# Ranking variants of a minibinder against a HutD-family protein

The starting design is a 94-residue minibinder that lays its second strand along a strand of its target, a HutD-family protein. All structures and effects are computed from a model of the interface, not measured.

Target sequence: MNLHLFPKENSKASVWSGGLTYEYLIHPKTAHYADRDFAFRISSATIEKVPSEFTQFKGYYRYLVMLDNDLHIDLNKEKKVYEKYEIMEFNSDDEVTSYTKGIDFNWMVSEKISHHKLKIANSNQNCNAQIVILFSLDTTVIKINEKPYDLKPYDLLVIENQKKENILLHFSNECLYGILDF

Starting design: MLKLTYNIEVEEVREYVERIRNAKTVRTALETALALVGYILSKKGYPNVEVKEISFKWDDENGLLIIRAMFYIIDPKNPDAPKELYAATIKVKL

Binder residues K52 and I54 form backbone hydrogen bonds with target S17 and V15, while binder E53 forms a salt bridge with target R41. From the binder's second helix, R27 reaches target L20 and E48, and L30 covers target A13 to V15. Binder M70 and L85 lie against a patch that includes target Y33, R36 and F57. Each variant is built on the running best, initially this design, and compared with it.

## 1. I54W

In the computational screen, I54W is predicted to weaken binding greatly. Binder I54 pairs with target V15 through its backbone, but with tryptophan there the binder cannot be placed reliably. Tryptophan offers the same backbone groups, so its bulk is the likely obstacle to strand pairing.

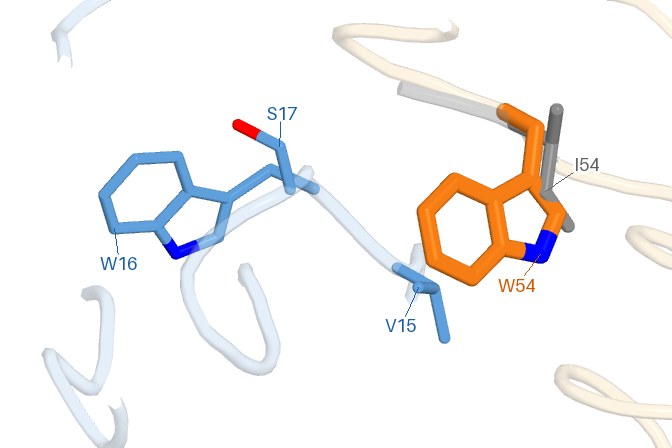
I54W, laid onto the earlier design's pose, is shown near target V15, W16 and S17, with the old side chain gray, the new one orange and target residues blue. Each close-up shows one of several predicted models, with close polar atoms joined by dashes; the text goes by what most predictions agree on, which may be fewer bonds.

## 2. L30F/E53R

With L30F/E53R, predicted binding moves sharply downward, and no dependable docking remains. Binder L30 normally covers target A13 to V15, while binder E53 hydrogen-bonds to target S14 and pairs with R41. Arginine would face a like charge, and phenylalanine might crowd the target strand, but the two effects cannot be separated.

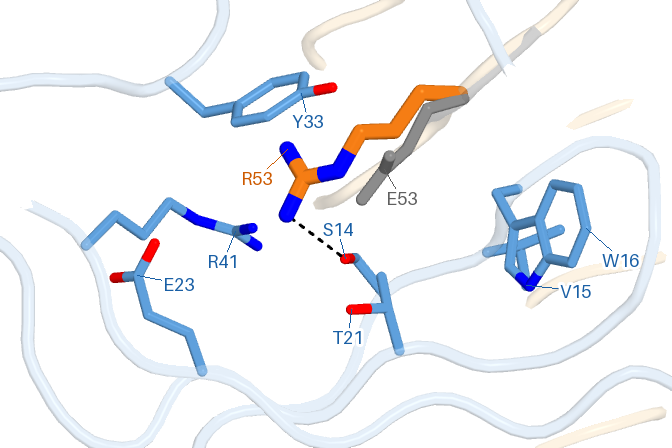
Binder E53R is shown with target residues including S14, W16, Y33 and R41.

## 3. L85Q

For the L85Q variant, predicted affinity falls far below that of the running best. Leucine in this binder loop rests against target R36, T55 and F57, whereas the glutamine variant has no convincing bound arrangement. A polar amide is probably a poor substitute for hydrocarbon beside the F57 ring.

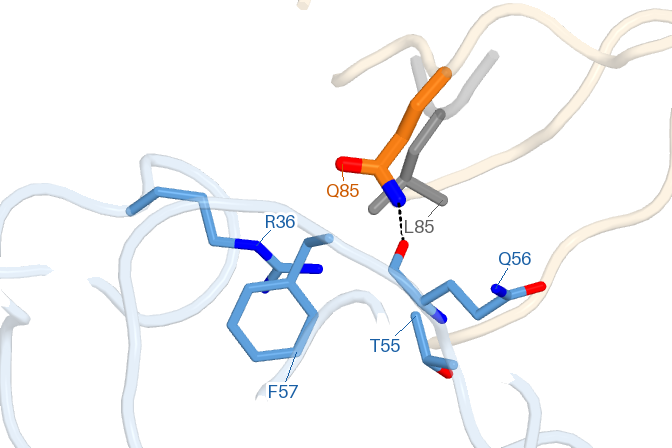
L85Q is shown with target R36, T55, Q56 and F57.

## 4. I54Y/L85D

The screen predicts much weaker binding for I54Y/L85D. The modelled complex is too uncertain to show what replaces the original contacts. A large ring enters the binder strand opposite target V15, and a charge replaces the leucine against target F57. Either could be responsible.

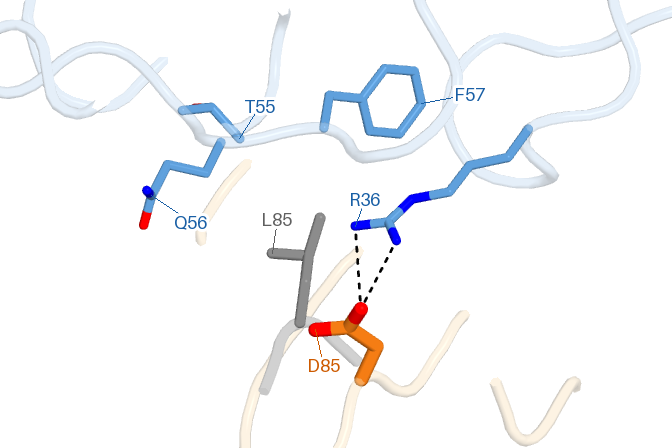
The L85D mutation is shown beside target R36, T55, Q56 and F57.

## 5. L85E

L85E sends predicted binding steeply downward. Glutamate could in principle pair with target R36, but the binder finds no trustworthy placement. The nonpolar contact of leucine with target T55 and F57 seems to be worth more than a complementary charge.

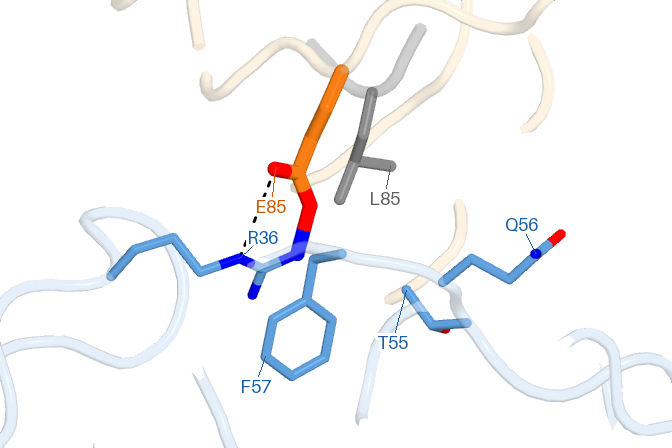
L85E is shown with target R36, T55, Q56 and F57.

## 6. M1E

For the M1E variant, predicted affinity rises. The binder's first methionine lies against target D35 and R36, whereas glutamate makes no lasting contact with the target. The contacts therefore do not explain the gain. M1E is carried forward in the new running best.

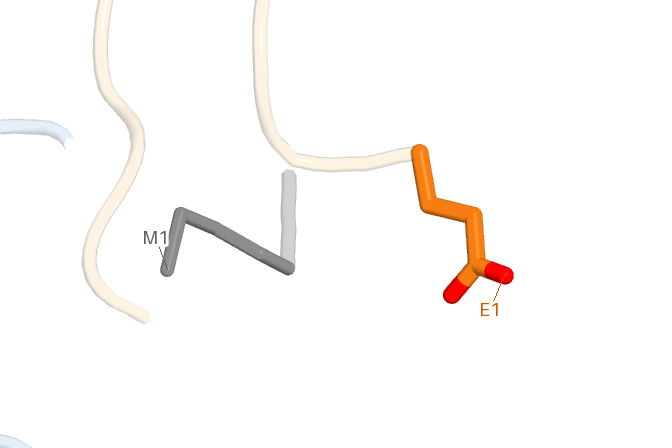
M1E is shown with the old binder laid onto the new pose and no target residue close enough to draw.

## 7. R27W

In the screen, R27W is predicted to weaken binding severely. Binder R27 both leans on target L20 and forms a salt bridge with target E48, a combination suited to a long side chain with a charged tip. Tryptophan leaves the binding mode unresolved, plausibly because its rigid, neutral ring cannot do both jobs.

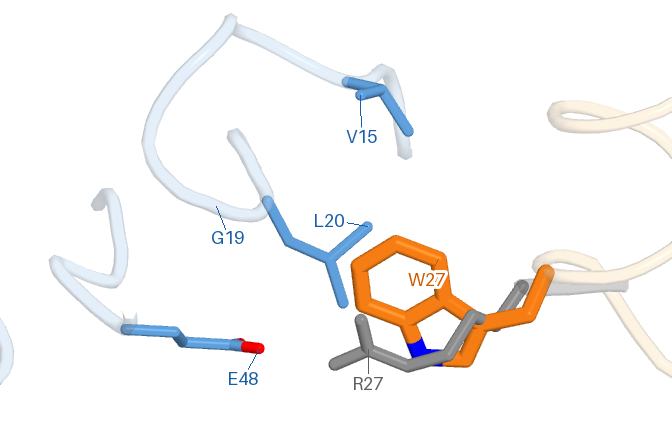
R27W is shown with target V15, G19, L20 and E48.

## 8. I54V

With I54V, the direction of predicted binding is upward. Valine keeps the backbone hydrogen bond to target V15. Elsewhere, binder S55 regains contact with target S14, binder R68 hydrogen-bonds to target H32, and binder L85 adds a backbone hydrogen bond to target R36. Valine retains the branching that suits a strand and is one carbon smaller, which may let the surfaces settle together. I54V joins M1E in the running best.

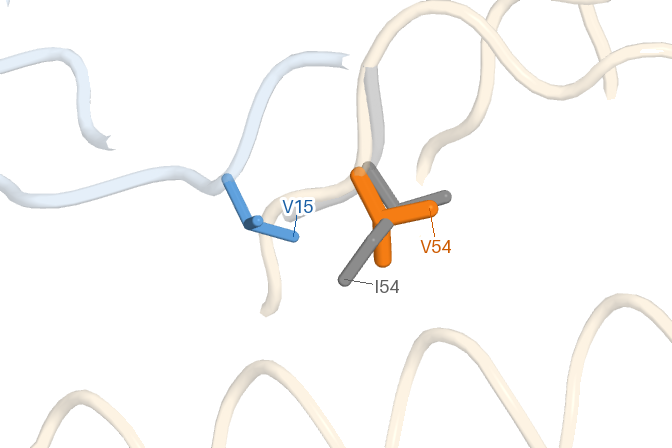
I54V is shown beside target V15.

## 9. E31Y/V51I

For the E31Y/V51I variant, modelled affinity rises above the running best. Binder E31 has no persistent target contact, but tyrosine reaches from the helix to target V15. Binder position 51 only grazes target S17 with either side chain. Binder K3 trades a hydrogen bond to the backbone of target D35 for a salt bridge, while binder R68 loses its hydrogen bond to target H32 and binder M70 leaves target F57.

Covering the nonpolar V15 with a ring is a reasonable explanation, although neither mutation is tested alone. Both are carried forward.

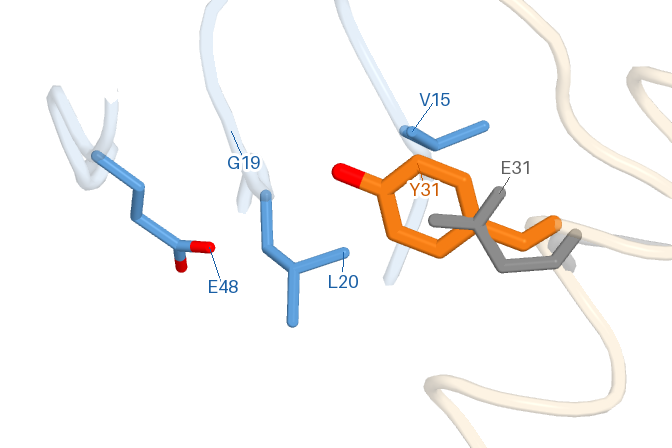
E31Y is shown with target V15, G19, L20 and E48.

## 10. L85Y

The screen predicts that L85Y weakens binding greatly. Tyrosine still touches target R36 and F57, and it hydrogen-bonds to R36 and the backbone of target A34. However, leucine's contact with target T55 and its backbone hydrogen bond to R36 are gone. The site appears to favor the shape of leucine over additional polar bonds.

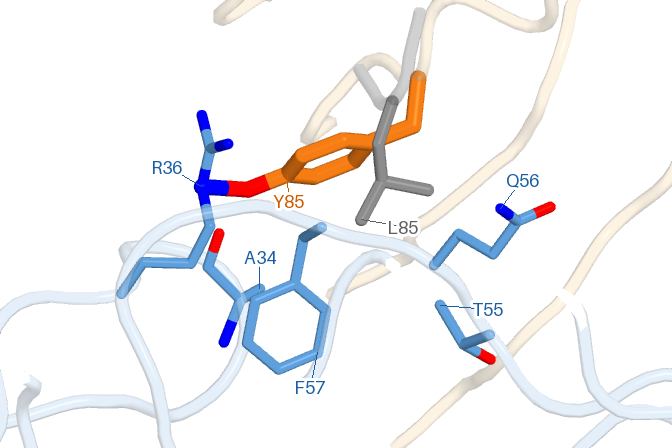
L85Y is shown with target A34, R36, T55, Q56 and F57.

## 11. F56L/K91Y

F56L/K91Y moves predicted binding downward. Neither binder strand position holds a steady target contact before or after. Other contacts even appear, including binder L34 with target V15 and binder M70 with target R36, so the interface offers no clear reason for the decline. An effect within the binder's own fold is possible.

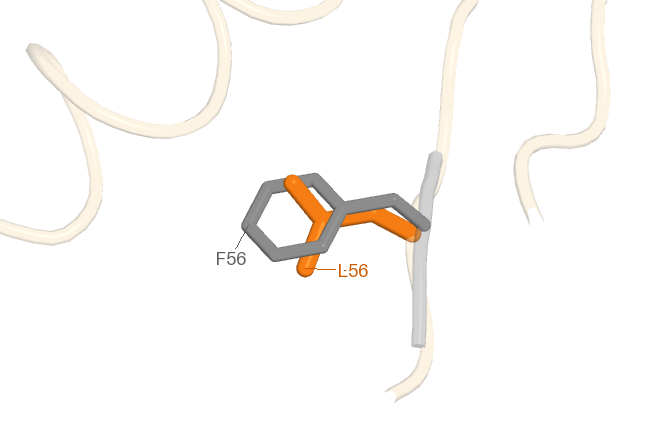
F56L is shown with no target residue near enough to draw.

## 12. L85D

For L85D, now without I54Y, predicted affinity falls steeply. Aspartate forms a salt bridge with target R36 but gives up leucine's backbone hydrogen bond and its contacts with target T55 and F57. Binder K52 also stops resting against target S17. As with glutamate, charge apparently cannot make up for lost nonpolar packing.

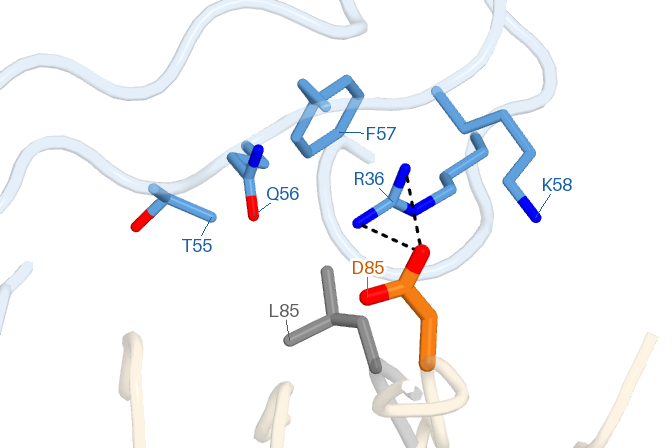
L85D is shown with target R36, T55, Q56, F57 and K58.

## 13. Y72S

In the screen, Y72S is predicted to weaken binding. Tyrosine on the binder's third strand hydrogen-bonds to the backbone of target Q56. Serine also has a hydroxyl but seems too short to span the gap. Binder K52 loses hydrogen bonds to target S17 and E53 as well, suggesting that the ring helps position the lysine.

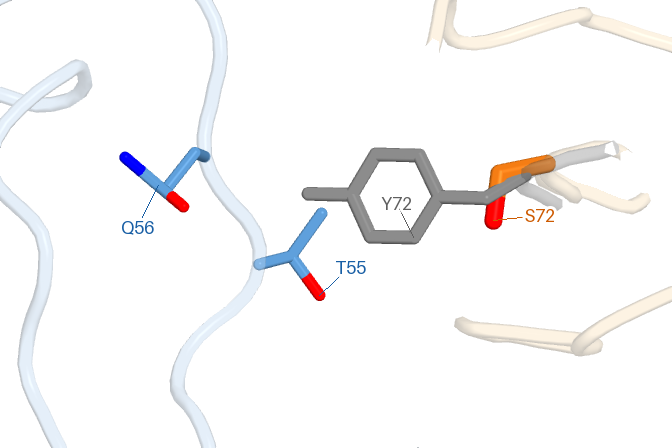
Y72S is shown with target T55 and Q56.

## 14. K52A

With K52A, predicted binding shifts downward. Alanine preserves the backbone pairing with target S17 and the contact with target T55. It loses lysine's packing against S17 and its further hydrogen bonds to S17 and the backbone of target E53. The long side chain thus appears to contribute beyond strand pairing.

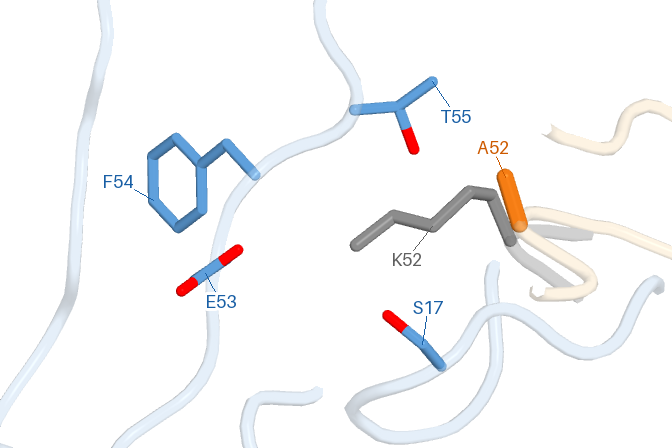
K52A is shown with target S17, E53, F54 and T55.

## 15. L30H/V54Y

For the L30H/V54Y variant, computed affinity drops far below the running best. Histidine keeps leucine's contacts with target S14 and V15 but misses A13. Tyrosine retains the backbone bond to V15 and now presses against that residue, while binder Y31 loses touch with it. Binder E53 switches its hydrogen bonding from target S14 to Y33 and T55. Crowding at position 54 would agree with I54W, but histidine may share the blame.

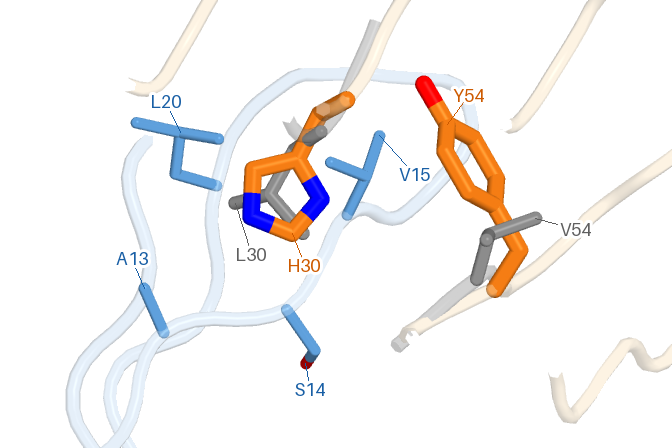
L30H/V54Y is shown with target A13, S14, V15 and L20.

## 16. E50L

The screen predicts that E50L leaves binding about unchanged. Binder E50 sits near the like-charged target E53, and leucine removes that pairing without making a stable contact. Binder R68 and M70 gain contacts, while binder K3 and K83 lose their salt bridges to target D35 and E53. These changes may cancel, or the repulsion may be minor. The running best keeps E50.

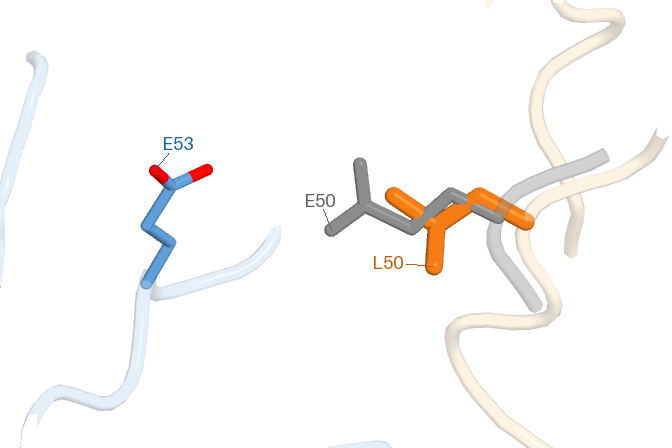
E50L is shown beside target E53.

## 17. R27K/L34R

R27K/L34R takes predicted binding downward. Lysine preserves arginine's contact with target L20 and its salt bridge with target E48. Binder L34 only brushes target V15, whereas arginine lies against it. A charge beside that nonpolar side chain may be costly, or lysine may pair less well, but the contacts do not settle the cause. Neither mutation is kept.

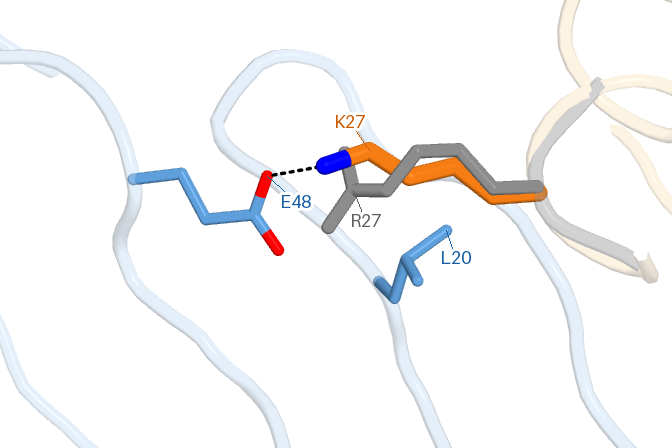
R27K is shown with target L20 and E48.

## The resulting design and what the target wants

The overall best design carries M1E/E31Y/V51I/I54V. It is predicted to bind far better than the start, and its interface is modelled with confidence.

Final design: ELKLTYNIEVEEVREYVERIRNAKTVRTALYTALALVGYILSKKGYPNVEIKEVSFKWDDENGLLIIRAMFYIIDPKNPDAPKELYAATIKVKL

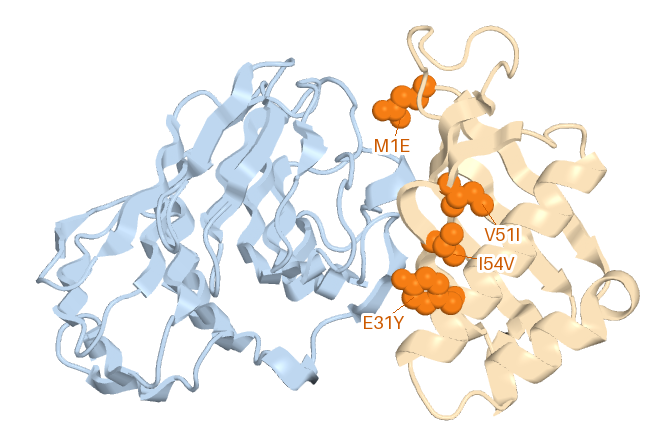
The whole final complex is shown with the target pale blue, the binder pale orange and the side chains that differ from the start as orange spheres.

The predictions favor a binder strand paired with target V15 and S17. At binder position 54 they prefer a compact, branched side chain, valine over isoleucine, and every variant with an aromatic ring there fares much worse. Binder K52 and Y72 are favored over shorter residues, probably for their hydrogen-bonding reach. Binder E53 complements target R41, although it is never changed alone.

On the binder helix, the predictions favor arginine at 27, facing target L20 and E48, with L30 and Y31 covering target V15. The evidence for those last two, as for I51, comes from paired mutations. Glutamate is preferred to methionine at binder position 1, for reasons the contacts do not reveal.

The clearest predicted preference is for leucine at binder position 85, against target R36, T55 and F57. Glutamine, either acid and tyrosine are all strongly disfavored there, so the trade to avoid is giving up well-fitted nonpolar packing for an extra hydrogen bond or salt bridge.